The starting design is a 66-residue minibinder that lays two helices against tRNA(Phe) (4-demethylwyosine(37)-C(7)) aminocarboxypropyltransferase from Methanosarcinales.

Target sequence: MKKKLLAQRLENYIDKDELALLPRSWCIIGDAIIVRWKKGVTVWKLIGEALLAIYPRTRYVLLDYGIYGSFREPKRELIASRCTITSFGTTHRENGCLFKLDPMRIMFSAGNLHERQRLNGTCDDEVVIDMFAGIGYFTVPIAVHSRPKKILAIELNTQSYQYLKQNIRLNKIESRVIALHGDCSKLTPTNVADRVIMGYLSSEKYLRVGITALTSGGTLHYHEAVPEALYPQRPIRRIKRAALESGCEIKSIECRRVKKYSPGVLHSCFDVTIR

Starting binder sequence: LPEQYKGPLGRELLRKKQRYDRVMAQLDLMNDQGVEEDEQEKKMERLLREAIKLAREQMDIKKAQQ

The predicted pose of the binder on its target:
Amino acid sequence: MKKKLLAQRLENYIDKDELALLPRSWCIIGDAIIVRWKKGVTVWKLIGEALLAIYPRTRYVLLDYGIYGSFREPKRELIASRCTITSFGTTHRENGCLFKLDPMRIMFSAGNLHERQRLNGTCDDEVVIDMFAGIGYFTVPIAVHSRPKKILAIELNTQSYQYLKQNIRLNKIESRVIALHGDCSKLTPTNVADRVIMGYLSSEKYLRVGITALTSGGTLHYHEAVPEALYPQRPIRRIKRAALESGCEIKSIECRRVKKYSPGVLHSCFDVTIR
Amino acid sequence: LPEQYKGPLGRELLRKKQRYDRVMAQLDLMNDQGVEEDEQEKKMERLLREAIKLAREQMDIKKAQQ
Repeated sequence: MKKKLLAQRLENYIDKDELALLPRSWCIIGDAIIVRWKKGVTVWKLIGEALLAIYPRTRYVLLDYGIYGSFREPKRELIASRCTITSFGTTHRENGCLFKLDPMRIMFSAGNLHERQRLNGTCDDEVVIDMFAGIGYFTVPIAVHSRPKKILAIELNTQSYQYLKQNIRLNKIESRVIALHGDCSKLTPTNVADRVIMGYLSSEKYLRVGITALTSGGTLHYHEAVPEALYPQRPIRRIKRAALESGCEIKSIECRRVKKYSPGVLHSCFDVTIR
Repeated sequence: LPEQYKGPLGRELLRKKQRYDRVMAQLDLMNDQGVEEDEQEKKMERLLREAIKLAREQMDIKKAQQ
């Protein structure tokens, strides 16, 4: 429906070749529209104005050139706005949770909603460690939809940590969360958690930290971006090696395909229970 | 004074909360200053363990109040 509206709004302003190249999808994060850059498209300002007209509750449109650098920061350009933008901060609602972020600097993946939801109601009376909390992608839904004893949320990136603290206040979960700014390899206590979340897809070198944080019978949720040809064997080998090096016995491993991450690469999650 | 802090169990809950708040104030200060030395890392871990213990004890008291 909405992609037809974009074409209809522009059909009298651009030629047929340009019309055929129009974006077929976009993301809405809070009151920001984010559209991916596409080769051959030059009418981005017209597209931005059309999208604002289609979505009257949005404030501006960003053109997304992708992710750059080791911090996975987005590269984005303002292509339309209703008024002069003095702040790009926005509040996104998802699953009864509120997430404040700056979409010019912070990624928010709506595609992980199902994985975040599956822990709803499962963390009651638990001590949970979120080793890579970001702006609270897992911490916030767990604290809102469960009754954990405490969540220890750790984040290295200063800007993400500031949003994490704001999102804890915004969702009124201060009593359920301890937020720490720093390196999880230095801040994660041993033998205290019923549940550990390793939500960064390139975090295999931290597996020993995550496993040793668990108490007996605890569960690790380990996420990995893995070439499909190496699923599930590579992550399982990494988990088993870290457990062996930590003197921990694995009770079970449940393998899950979350979604495609990129061509030939899978976002996977492994639920690891220790004895 | 909120109702959960009234009575004998409530007074115990309040004592645990107050101690928790003092532990958290120390954690926040150390976290803001940064942790660079092994002794500071050990103190941070001890404070985290105490905060978690106090959180568990508060939940146990709240359950007893029900």

All structures and shifts in binding described here are computed predictions, unconfirmed by experiment.

On the binder's first helix, Tyr20, Met24 and Asn31 meet target Lys150, Ile178 and His181, respectively. The second helix supplies most of the interface. Its Leu48 and Ile52 rest on a hydrophobic patch formed by target Val127, Leu180, Pro189 and Val192. Further along, binder Arg56 and Met59 lie against target Lys149, and binder Lys63 forms a salt bridge with target Asp125. Each trial alters the parent, meaning the best binder so far.

Trial 1 changes glutamate 45 to lysine, in the second helix, and predicted affinity is much higher. The glutamate only grazes target Pro189 and Thr190, whereas the lysine lies along Leu187, Thr188 and Pro189. Its longer hydrocarbon stem probably suits this largely nonpolar surface better than a carboxylate does. Elsewhere, binder Val35 gains contact with target Leu187, while binder Arg49 loses a hydrogen bond to the backbone of target Thr190. This variant becomes the parent.

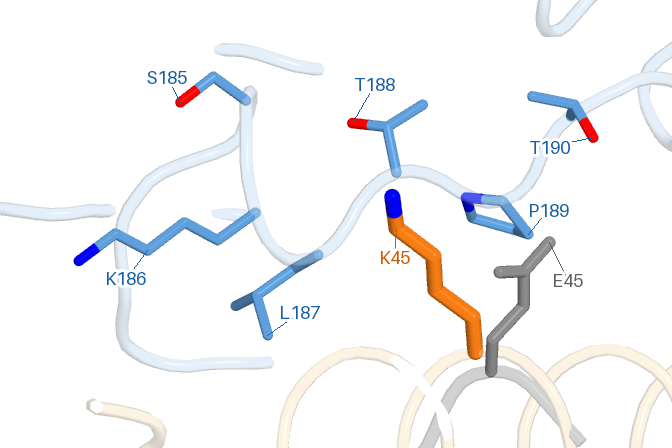
Glutamate 45 to lysine, with the old side chain in gray, the new one in orange and target residues Ser185 through Thr190 in blue. Dashes in these pictures mark polar contacts in a single prediction; some don't hold up in repeat predictions, and the text doesn't count them.

Trial 2 combines methionine 24 to isoleucine with lysine 45 to glutamate, giving much lower predicted affinity. Either side chain at position 24 touches target Ile178. The restored glutamate keeps target Pro189 but gives up Leu187 and Thr188. Since this reverses the first trial, position 45 is the likely cause, and the isoleucine's own effect remains unknown. Neither change is kept.

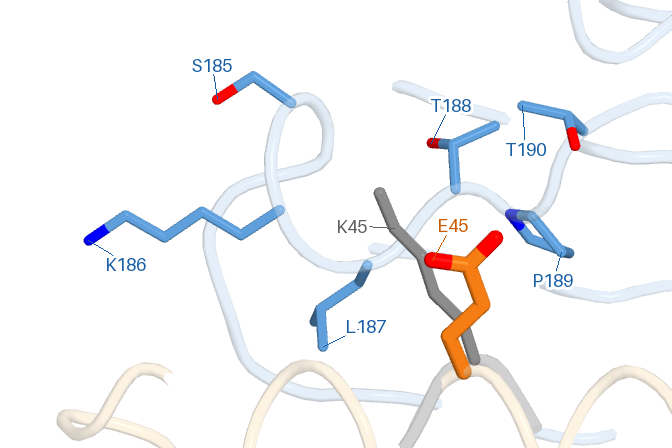
Lysine 45 to glutamate, beside target Leu187, Thr188 and Pro189.

In trial 3, changing asparagine 31 to methionine lowers predicted affinity. In the parent, this first-helix asparagine touches target Leu180 and hydrogen bonds to Tyr161 and the backbone of His181. Methionine rests against Leu180 and His181 but makes neither bond, which suggests that nonpolar contact cannot replace the amide's polar pairing here. Asn31 stays.

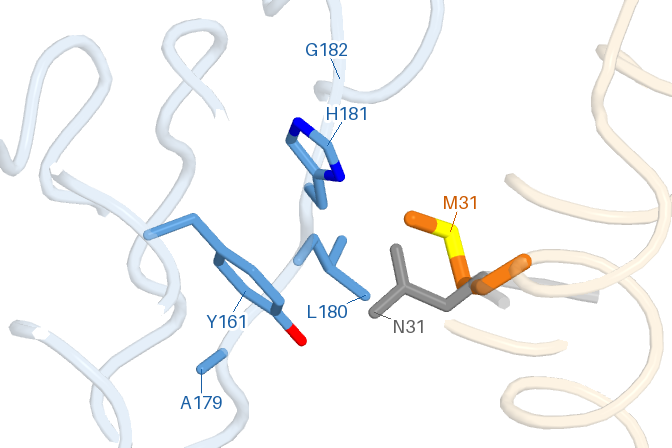
Asparagine 31 to methionine, with target Tyr161, Leu180 and His181.

Trial 4 takes arginine 56 to alanine, in the second helix, and predicted affinity is higher. The arginine touches target Val127, hydrogen bonds to the backbone of Val192 and forms a salt bridge with Asp194, but it also holds a positive charge close to Lys149. Alanine retains only a contact with Lys149. Relief from that repulsion may outweigh the lost interactions, so a side chain with many contacts can still be a liability. Ala56 is carried forward.

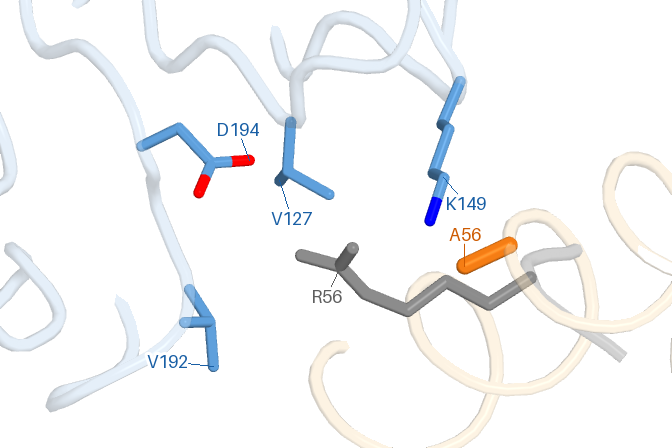
Arginine 56 to alanine, among target Val127, Lys149, Val192 and Asp194.

Trial 5 changes leucine 48 to phenylalanine. Predicted affinity is much lower. The leucine sits against target Leu180 and Pro189, while the variant cannot be placed reliably on the target, so its contacts are unknown. A rigid aromatic ring may be too bulky for this spot despite being hydrophobic. The parent stands.

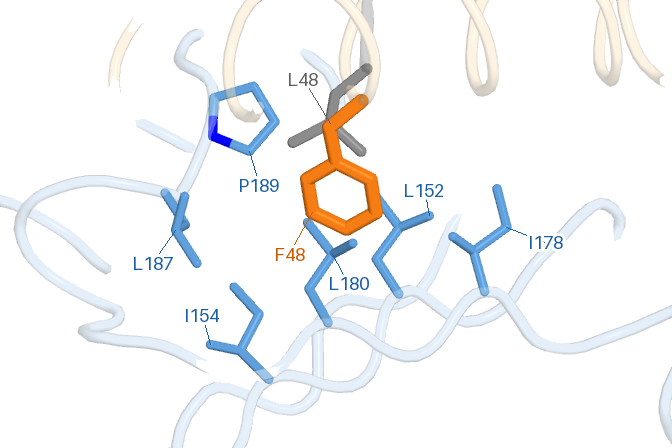
Leucine 48 to phenylalanine, near target Leu152, Leu180 and Pro189.

With arginine 49 to glutamine, trial 6 leaves predicted affinity about the same. The second-helix arginine touches target Val192 and hydrogen bonds to both the side chain and the backbone of Thr190. Glutamine preserves the backbone bond and the Val192 contact, and adds Pro189. A positive charge therefore seems dispensable here, though the parent keeps Arg49.

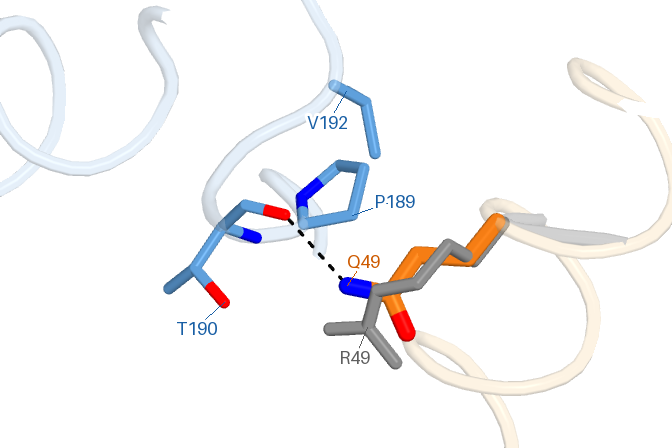
Arginine 49 to glutamine, beside target Pro189, Thr190 and Val192.

Trial 7 pairs arginine 49 to glutamate with alanine 56 to serine, and predicted affinity is lower. Glutamate touches target Pro189 but loses Val192 and the hydrogen bonds to Thr190. Serine only brushes target Val127 and Lys149, loosening the contact alanine makes with the latter. Unlike arginine or glutamine, a charged glutamate side chain cannot donate a hydrogen bond, which may matter, but the two changes cannot be separated. Both are dropped.

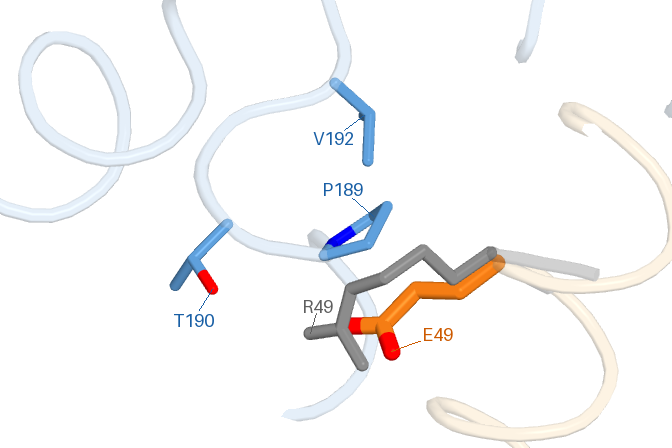
Arginine 49 to glutamate, with target Pro189, Thr190 and Val192.

Trial 8, leucine 48 to arginine, gives much lower predicted affinity. No dependable bound arrangement emerges to show what replaces the leucine's contacts with target Leu180 and Pro189. Burying a charge there would probably be costly, and together with the phenylalanine result this points to a site selective for a moderately sized aliphatic group. Leu48 remains.

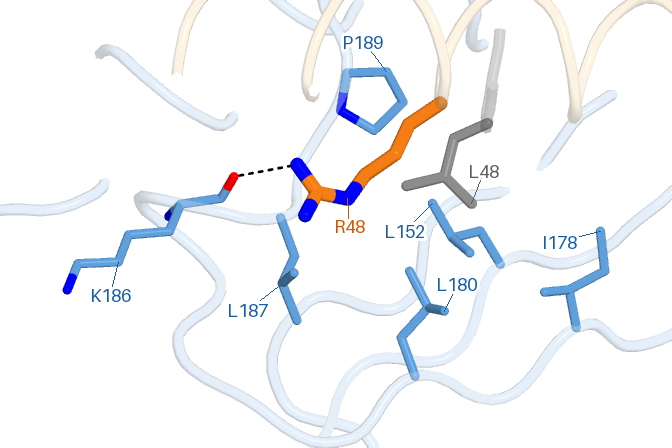
Leucine 48 to arginine, near target Leu152, Leu180, Leu187 and Pro189.

Trial 9 changes methionine 59 to histidine, late in the second helix. Predicted affinity is higher. Methionine lies along the target loop at Arg147, Pro148 and Lys149. Histidine keeps Lys149 and reaches Asp125, both touching it and forming a hydrogen bond, while binder Lys63 also settles against that aspartate. Giving the carboxylate another polar partner plausibly explains the gain, and His59 joins the parent.

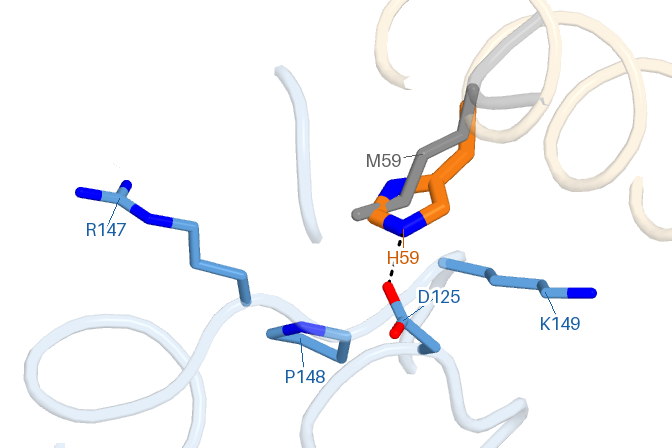
Methionine 59 to histidine, among target Asp125, Arg147, Pro148 and Lys149.

In trial 10, glutamate 41 to tyrosine leaves predicted affinity essentially unchanged. The glutamate, early in the second helix, touches target Lys186, and tyrosine extends to Leu187 as well. Binder Lys45 meanwhile loses contact with target Thr188. The larger side chain brings no evident net benefit and is not adopted.

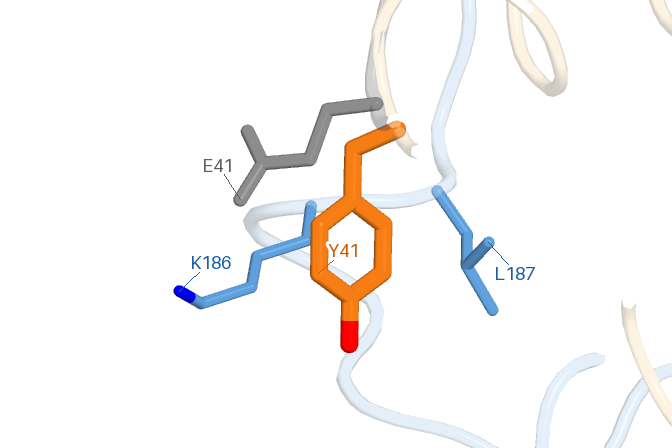
Glutamate 41 to tyrosine, beside target Lys186 and Leu187.

Trial 11 combines glutamate 41 to alanine with aspartate 60 to glutamate, and predicted affinity holds roughly level. Alanine still touches target Lys186, and either acid at position 60 forms a salt bridge with target Lys149. Unless the changes offset each other, the negative charge at position 41 seems to contribute little. The parent is retained.

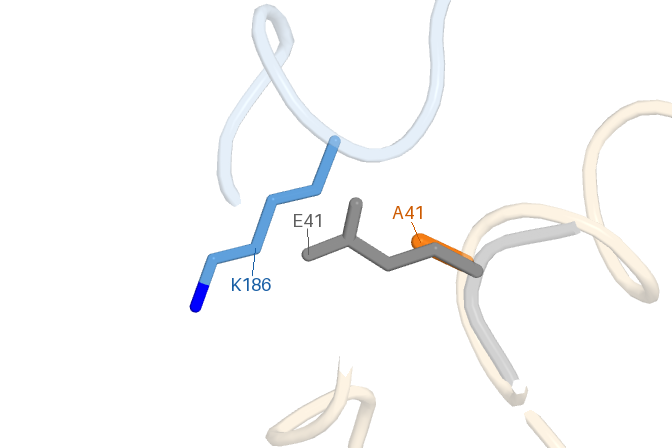
Glutamate 41 to alanine, next to target Lys186.

Trial 12 takes isoleucine 52 to lysine, for a much lower predicted affinity. The isoleucine rests on target Val127 from the middle of the second helix. The variant's placement is too uncertain to read contacts from, but a charged amine would probably shed water on this hydrophobic patch with little in return. Ile52 stays.

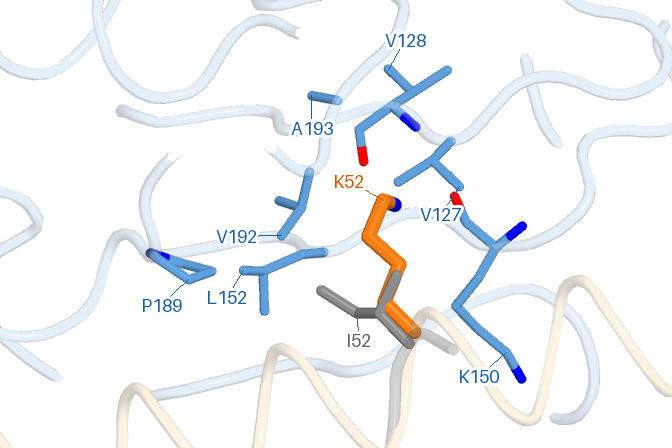
Isoleucine 52 to lysine, overlaid on the parent's pose near target Val127, Lys150, Leu152 and Val192.

Trial 13 makes the change of aspartate 60 to glutamate alone, and predicted affinity is about the same. The salt bridge to target Lys149 persists, so this pairing appears to tolerate an extra methylene group. The parent keeps Asp60.

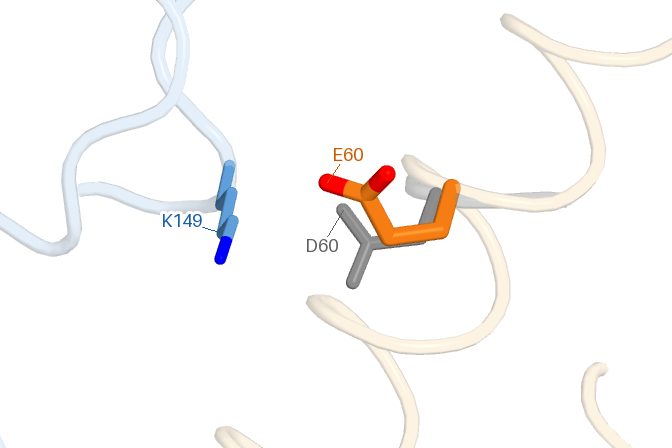
Aspartate 60 to glutamate, next to target Lys149.

Trial 14 joins leucine 27 to valine with glutamate 41 to serine, and predicted affinity is higher. On the first helix, Leu27 has no consistent target contact, and valine only skims target Leu180. Serine keeps the contact with target Lys186 and adds a hydrogen bond to its backbone, which glutamate, tyrosine and alanine do not make. Binder Asn31, Val35 and Lys45 also pick up interactions with target Tyr161, Leu187 and Pro189, respectively. The new backbone bond may help, but neither change is tested alone, so credit belongs to the pair. Both are kept.

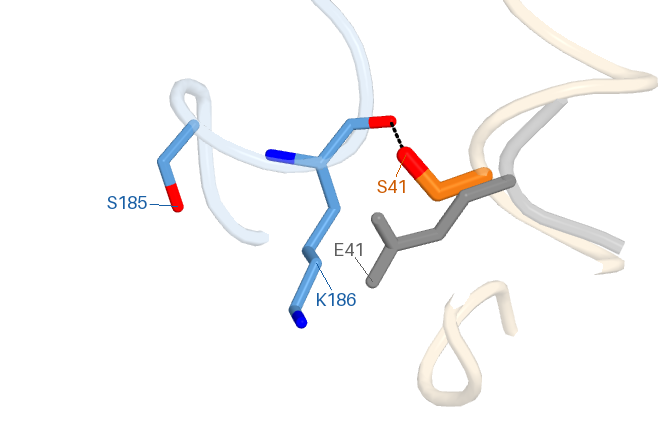
Glutamate 41 to serine, beside target Ser185 and Lys186.

The best design overall is that of trial 14, with a much higher predicted affinity than the start. It carries Val27, Ser41, Lys45, Ala56 and His59.

Final binder sequence: LPEQYKGPLGRELLRKKQRYDRVMAQVDLMNDQGVEEDEQSKKMKRLLREAIKLAAEQHDIKKAQQ

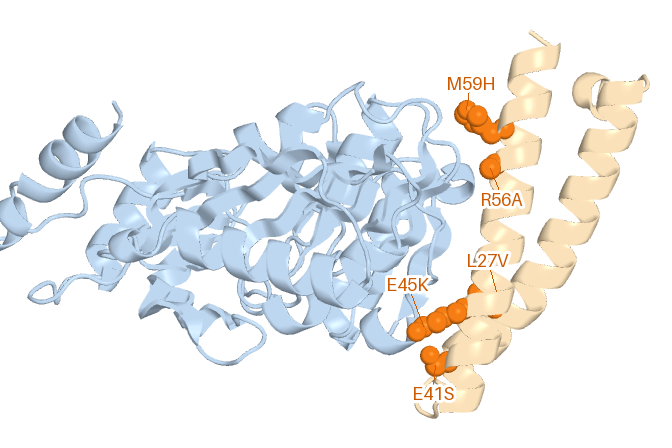
The whole final complex, with the target in pale blue, the binder in pale orange and side chains that differ from the start as orange spheres.

Against this target, the predictions favor an aliphatic center, with binder Leu48 and Ile52 covering target Val127, Leu152, Leu180 and Pro189. On one flank, they favor a long lysine at binder position 45 lying along target Leu187 through Pro189, and a hydrogen-bonding amide at position 31. A small hydroxyl at position 41 is favored in company with Val27. On the other flank, they favor a small alanine at position 56 and a histidine at 59 that bonds to target Asp125. Binder position 60 accepts either acid opposite target Lys149, and position 49 accepts arginine or glutamine as a partner for target Thr190. The modelled outcomes argue against an aromatic ring or arginine at binder position 48, lysine at 52, glutamate at 45, methionine at 31, and an arginine at 56 that brings its charge close to target Lys149.